Side-chain substitutions in an antibody Fv directed at a Hoeflea Lrp/AsnC protein

The target is an Lrp/AsnC ligand binding domain-containing protein from Hoeflea.

Target sequence: MTCVFVQLQCQPGKAYAVADKIYDREIVSELYSTSGEFDLMMKIYVPKDEDIGKYIHDNVLNIPGIARSLTTMTFTAF

Starting Fv, numbered sequentially along each chain: VH: EVKLEESGGGLVQPGGSMKLSCVASGFAFSKKSMNWVRQSPEKGLDWVAEIKIKRKGSVTHYAESVKGRFTISRDDSKNSVYLQMNNLRPEDTGIYYCTPGKFHHGYWGQGTLVTVSA VL: DVVMTQTPLSLPVSLGDQASISCRSSQSLVDDDGFTNLHWFLQKPGQSPKLLIYKASNRFSGVPERFSGSGSGTDFTLKISRVEAEDLGVYFCSQTVQTPYTFGGGTKLEIK

A model of the two together, with the target as the first chain:
């Protein structure tokens, strides 16, 4: 499993609906509402050998209400 | 590393009761629905019950063949899912697996054998 | 209930052959998000089922590229391009679009 962080900027008034759909898909390890440029921060574990970009596109980014996203890959856990 | 370990199976007489447990680790258990699936040579793979996550009200669903006799429950503090089985019948015989999500998460325990026989 | 029908029940092959297994559902497996909730598993003797393909066409981690899934709606196919000895066992399809979740009856892949 590869640890990946995804930040989501949601359309106005859509953050809770997006969060509910993320929980329905059962893909998230942790999900937070955040201040600043993005509305949600999610921590996910992507199966080993999966194309991470494709996995996030197929499982997250097609949720209605997402305006944009930022994916952060991880390397070393301290 | 994802691990699922079922326990509590054994031999029981018809009409009897038994409680199965499954302890999970290596994934965010509280963020996954949990399922029991059983397998027998006669009926193959046979879904038994589902329990949703707490955020979704821990809603349960049951196969018609077990409704009213079986109860699924979970304890997120112990990373555990349970199956209370009452009024057991010979057709409930099989290997019982726990699995997270709607099977597409790819993790199954090794199973625990339940034998319902006089 | 969604009925899952698998064919064939037994599929004898020689090593290196292509194998093709069919699964049909009594209704569409496409959910409100547009996902096709059809999954393929392999169960080797003495083992629990192992996921091969999820959501009709996505290979699970560690699954060789010789496995592929296709189909949509109600008709689905699992293909193995070159069968190896480790591929022998019983293959199951399953649906998770609605409860009760249901499984196909299985296809035994065996050496002829």

All structures and binding outcomes described here are computational predictions, and none has been measured.

The first variant makes light-chain F35S and N58Y. In the starting design, Phe35 packs against target Arg25 and Asn58 grazes target Lys54. The pair is expected to hurt binding. Tyr58 reaches target Asp58, but Ser35 hardly meets Arg25, heavy-chain Lys31 and Ile53 leave target Tyr23, and light-chain Tyr54 loses its hydrogen bond to target Glu50. These losses probably outweigh the gains.

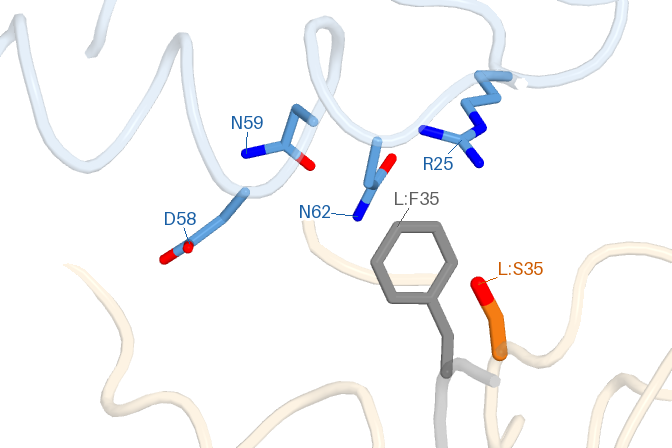
Light-chain F35S beside target Arg25, Asp58, Asn59 and Asn62, with the old side chain gray, the new one orange and the target's residues blue. Each close-up shows one of several predicted models, with close polar atoms joined by dashes; some don't hold up in repeat predictions, and the text doesn't count them.

Heavy-chain R55E changes a CDR-H2 residue resting on target Tyr23, while light-chain N58K replaces the asparagine near target Lys54. This variant outperforms the start in silico and becomes the parent sequence. Glu55 stays on Tyr23, and its neighbor Lys56 gains packing there and a salt bridge to target Asp20. Light-chain Lys58 pairs with target Asp58, although it lies near the like-charged Lys54. Better charge pairing may explain the gain, which cannot be assigned to either substitution alone.

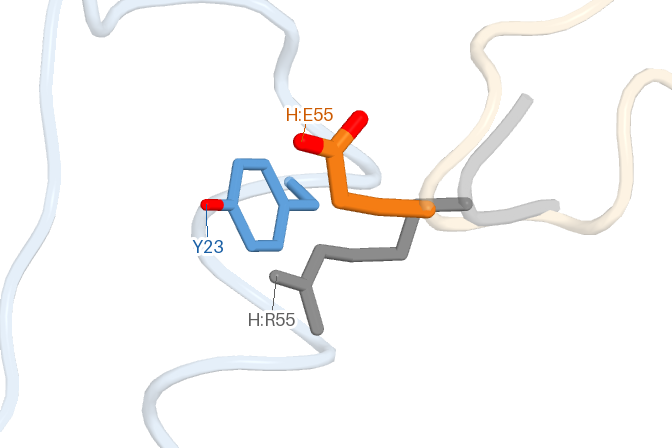
Heavy-chain R55E with target Tyr23.

The next variant combines heavy-chain K31Y and E55R with light-chain D32S. Lys31 lies against target Tyr23 and Ser29, Glu55 against Tyr23, and Asp32 has no stable partner. It is expected to be a weaker binder than the parent sequence. Tyr31 extends its contacts to target Val28, Glu30 and the Leu31 backbone, yet heavy-chain Lys56 stops packing on target Tyr23 and Asp24. Restoring a positive charge next to that lysine may unsettle it.

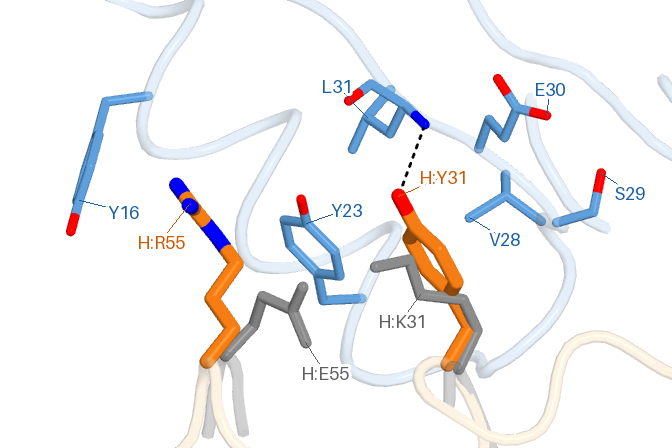
Heavy-chain K31Y and E55R near target Tyr23 and Val28 through Leu31.

Heavy-chain E55D shortens the acid on target Tyr23. It comes with light-chain D33E, where aspartate packs and forms salt bridges with target Lys21 and Arg25, and light-chain F35W, where phenylalanine lies on Arg25. In silico, the combination underperforms by a wide margin. Glu33 keeps both salt bridges but no longer packs on Arg25, while Asp55 and Trp35 retain their partners. So small a change in contacts does not explain the size of the drop.

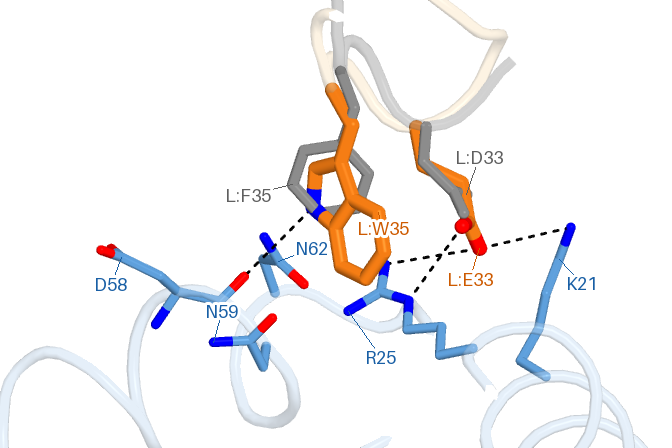
Light-chain D33E and F35W near target Lys21 and Arg25.

Light-chain D33E, at the aspartate bridging target Lys21 and Arg25, is then combined with heavy-chain K31R and I53F, both at residues touching target Tyr23. These substitutions are expected to hurt. Arg31 keeps the lysine's contacts and Phe53 adds target Glu26, but Glu33 loses the Lys21 salt bridge and the Arg25 packing. Heavy-chain Lys56 also gives up its packing and its hydrogen bond to the target Asp20 backbone. The larger side chains may fit less well around this target helix.

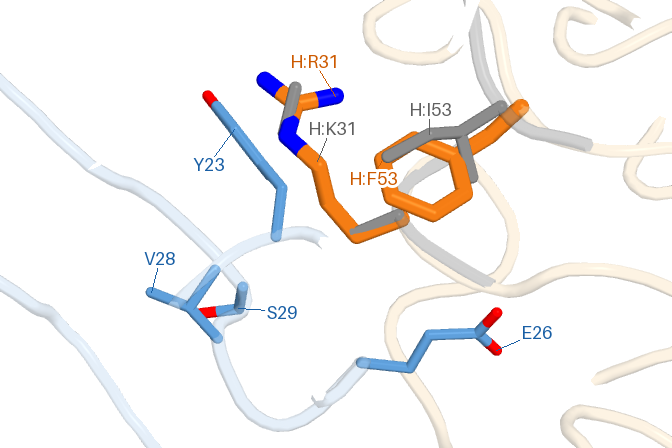
Heavy-chain K31R and I53F with target Tyr23, Glu26, Val28 and Ser29.

Another variant carries heavy-chain I53D and K56F with light-chain K58N. Ile53 contacts target Tyr23, Lys56 forms salt bridges with target Asp20 and Asp24, and Lys58 pairs with target Asp58. A much weaker binder is expected. No reliable complex emerges, so the new contacts are unknown. Removing two lysines and adding an acid plausibly spoils the match to these acidic target residues.

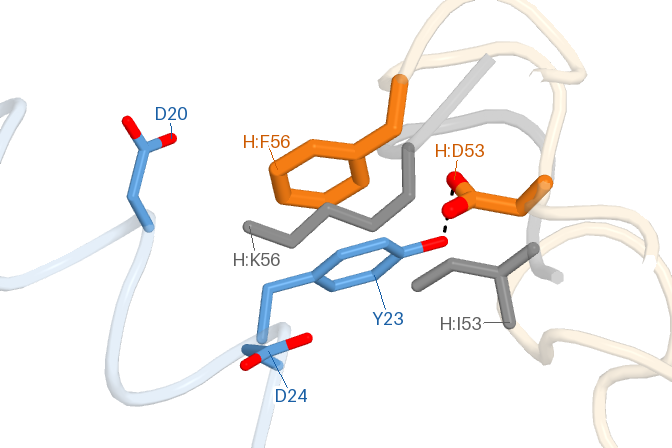
Heavy-chain K56F and I53D near target Asp20, Tyr23 and Asp24.

Heavy-chain A28H and K56I are tested with light-chain D33A. Ala28 sits against target Ser29, while Lys56 and Asp33 pair with the target helix's acids and bases, respectively. The set is expected to hurt greatly, and the Fv cannot be placed with confidence. Neither isoleucine nor alanine can form a salt bridge, so the loss of both charged anchors is a likely cause.

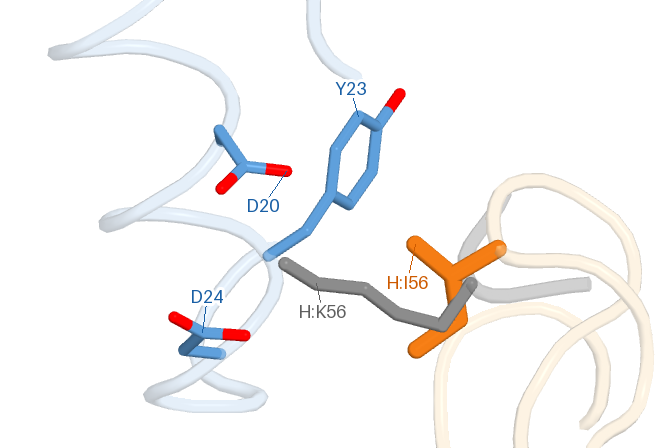
Heavy-chain K56I, laid onto the parent sequence's pose, with target Asp20, Tyr23 and Asp24.

Heavy-chain A28T and K56Y again alter the alanine on target Ser29 and the lysine between target Asp20 and Asp24. This variant falls far short of the parent sequence in silico, with no dependable binding mode. Tyrosine can donate a hydrogen bond but has no positive charge. Lys56 is the position common to this and the two preceding variants, which suggests that its charge matters, although it is never changed alone.

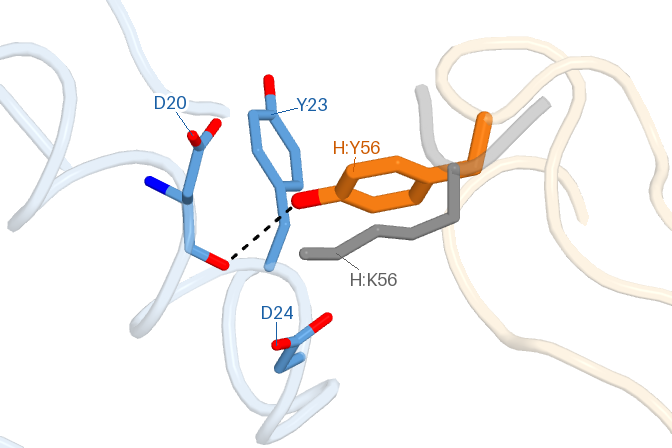
Heavy-chain K56Y with target Asp20, Tyr23 and Asp24.

In CDR-H3, heavy-chain G101D replaces a glycine that just reaches target Glu26, and light-chain F35Y adds a hydroxyl to the ring on target Arg25. Binding is expected to be much weaker. The modelled placement is too uncertain to give contacts, but an aspartate so near Glu26 could both crowd and repel it.

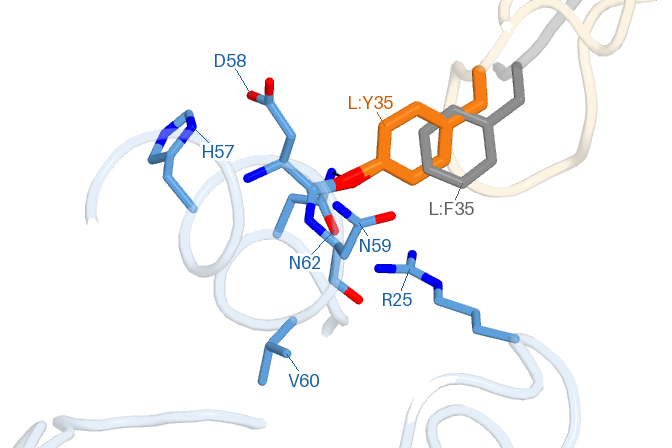
Light-chain F35Y near target Arg25 and His57 through Val60.

Heavy-chain S33F changes a CDR-H1 serine that hydrogen-bonds to target Glu26 through both backbone and side chain. It is joined by light-chain D32E and N37L, at positions without lasting target contacts. The variant is expected to be a stronger binder and becomes the parent sequence. Phe33 preserves the backbone hydrogen bond and packs against Glu26, Glu32 reaches target Lys21 for a salt bridge, and Leu37 remains out of contact. Light-chain Lys58 also escapes target Lys54. Together these changes seem to offset Glu32's nearness to target Asp24 and some loosening of heavy-chain Lys56.

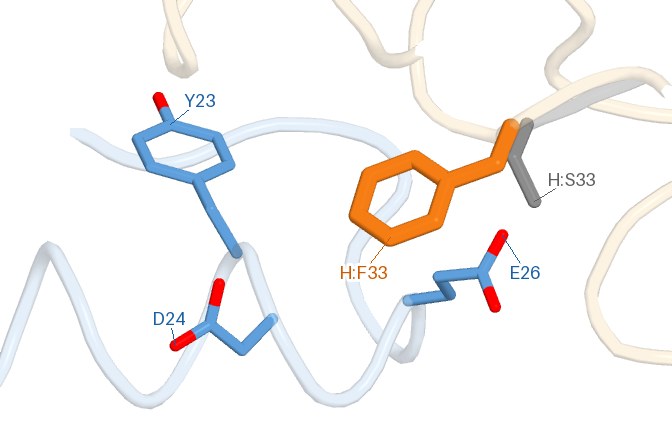
Heavy-chain S33F with target Tyr23, Asp24 and Glu26.

On this background, heavy-chain K31R is combined with light-chain F35V and Y54S. Lys31 spans target Tyr23, Val28 and Ser29, Phe35 covers target Arg25, and the framework residue Tyr54 hydrogen-bonds to target Glu50. The result underperforms in silico. Arg31 misses Tyr23, and neither Val35 nor Ser54 holds a contact, probably because they are too short. A new salt bridge from light-chain Lys58 to Glu50 does not appear to compensate.

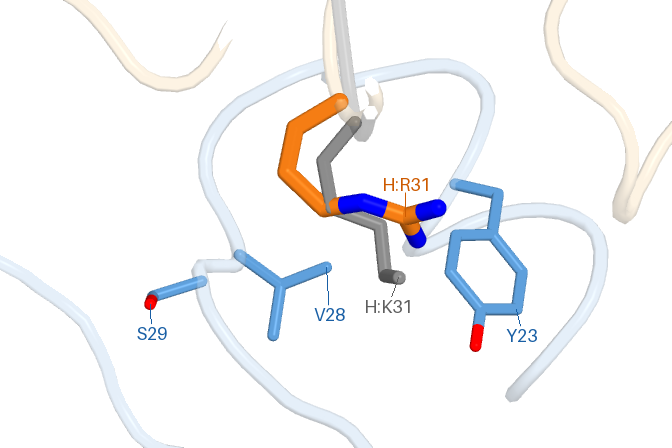
Heavy-chain K31R with target Tyr23, Val28 and Ser29.

Heavy-chain A28Y enlarges the residue on target Ser29, and heavy-chain K102N neutralizes one at the fringe of target Glu26. The pair is expected to hurt considerably. Tyr28 nevertheless adds packing and a hydrogen bond to target Tyr45, and Asn102 still brushes Glu26. The contacts explain little here, though lost attraction to Glu26 and the return of light-chain Lys58 toward target Lys54 may contribute.

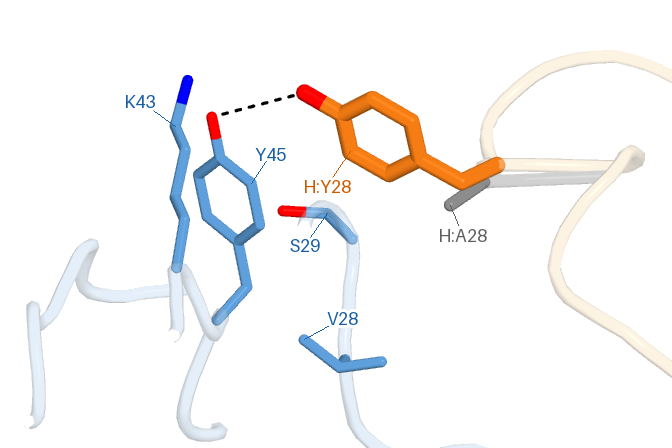
Heavy-chain A28Y with target Val28, Ser29, Lys43 and Tyr45.

Heavy-chain K32N replaces a lysine hydrogen-bonded to the target Glu26 backbone, alongside light-chain D33E at the contact with target Lys21 and Arg25. This is expected to be a far weaker binder. Asn32 loses the hydrogen bond, and Glu33 loses the Lys21 salt bridge. Glu33 fails to pack on Arg25 in all three variants containing it, suggesting that the shorter aspartate fits better.

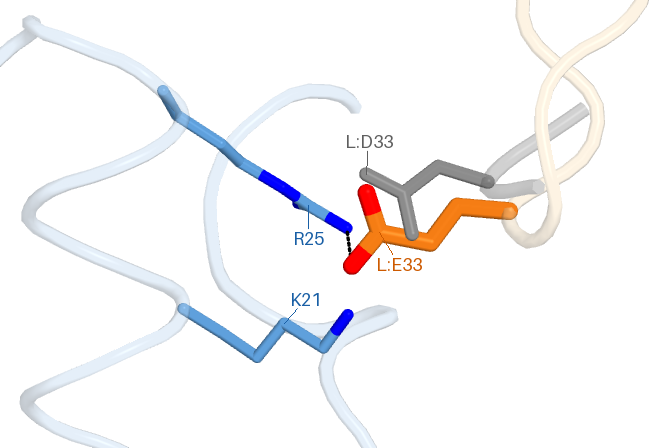
Light-chain D33E with target Lys21 and Arg25.

Heavy-chain K32P and E55R, with light-chain F35T, alter the residues contacting the target's Glu26 backbone, Tyr23 and Arg25, respectively. The variant underperforms severely in silico and yields no trustworthy pose. Proline cannot donate a hydrogen bond and may distort CDR-H1, but the other substitutions could be equally responsible.

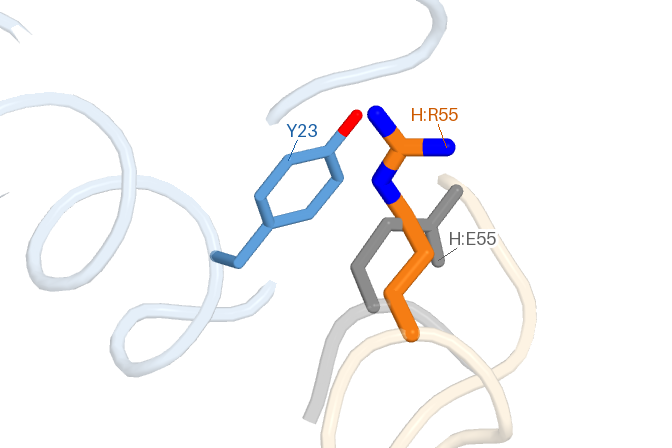
Heavy-chain E55R with target Tyr23.

Heavy-chain F33G removes the ring lying on target Glu26, and heavy-chain E55D shortens the side chain on target Tyr23. A large loss of binding is expected. Gly33 keeps only the backbone hydrogen bond, Asp55 still meets Tyr23, and light-chain Lys58 again approaches target Lys54. Lost packing and a more flexible loop are plausible causes.

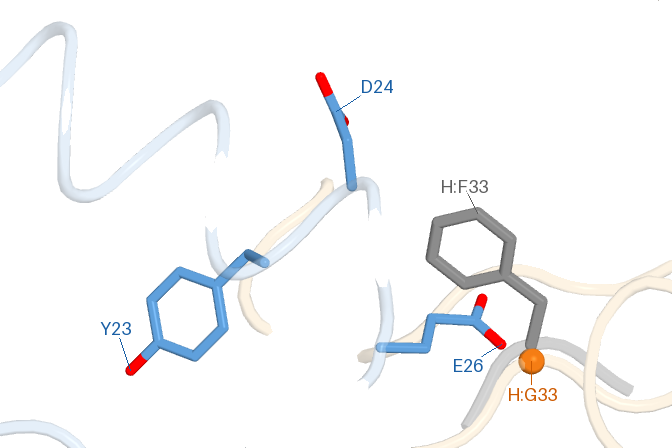
Heavy-chain F33G with target Tyr23, Asp24 and Glu26.

Heavy-chain F33W and G101A enlarge two residues beside target Glu26, while light-chain Y54F removes the hydroxyl bonded to target Glu50. These changes are expected to hurt substantially. Trp33 and Ala101 keep their predecessors' contacts, whereas Phe54 loses its hold on the target. The missing hydrogen bond may matter, as may crowding around Glu26.

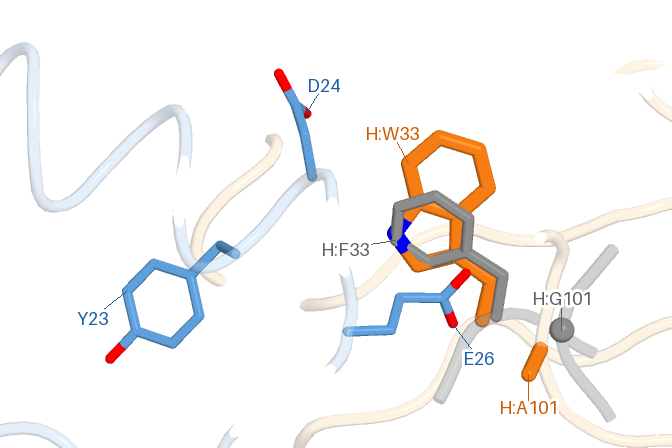
Heavy-chain F33W and G101A with target Tyr23, Asp24 and Glu26.

Heavy-chain F33V exchanges the ring on target Glu26 for a branched side chain, and light-chain S61D changes a serine at the edge of target Asp49. In silico this variant greatly underperforms the parent sequence. Val33 retains both packing and the backbone hydrogen bond, but Asp61 sits near Asp49, where repulsion is likely. Heavy-chain Lys31 also leaves target Ser29, and heavy-chain Lys56 leaves target Tyr23.

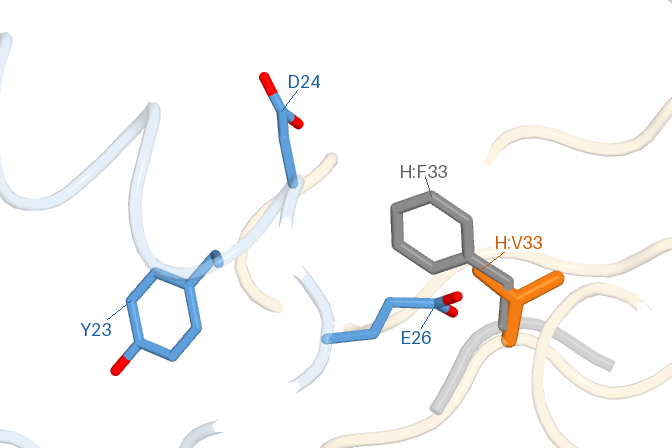
Heavy-chain F33V with target Tyr23, Asp24 and Glu26.

The best design overall carries heavy-chain S33F and R55E with light-chain D32E, N37L and N58K. It is expected to be a much stronger binder than the start, although its modelled interface is only moderately certain.

Its sequence is: VH: EVKLEESGGGLVQPGGSMKLSCVASGFAFSKKFMNWVRQSPEKGLDWVAEIKIKEKGSVTHYAESVKGRFTISRDDSKNSVYLQMNNLRPEDTGIYYCTPGKFHHGYWGQGTLVTVSA VL: DVVMTQTPLSLPVSLGDQASISCRSSQSLVDEDGFTLLHWFLQKPGQSPKLLIYKASKRFSGVPERFSGSGSGTDFTLKISRVEAEDLGVYFCSQTVQTPYTFGGGTKLEIK

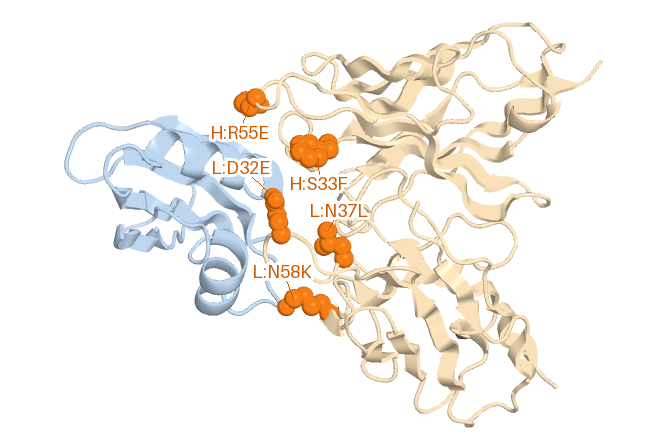
The whole final complex, with the target pale blue, the binder pale orange and the side chains that differ from the start as orange spheres.

The predictions favor a binder that matches both charges on the target helix from Asp20 to Arg25. Heavy-chain Lys56 serves its acids, Asp20 and Asp24, while light-chain Asp33 and Glu32 serve its bases, with Asp33 reaching both Lys21 and Arg25. Light-chain Phe35 covers Arg25, and heavy-chain Lys31, Ile53 and Glu55 surround target Tyr23. Target Glu26 is best met by hydrogen bonds from heavy-chain Lys32 and the backbone of Phe33, whose ring adds packing. At the margins, the models prefer a small heavy-chain Ala28 against target Ser29 and the hydroxyl of light-chain Tyr54 for target Glu50.

The predictions disfavor uncharged replacements for heavy-chain Lys56, lengthening light-chain Asp33, replacing either phenylalanine, and placing acids beside target Glu26 or Asp49. Extra contacts from bulky residues do not by themselves signal a better design. Because every variant changes several positions, these preferences are inferences from combinations of substitutions.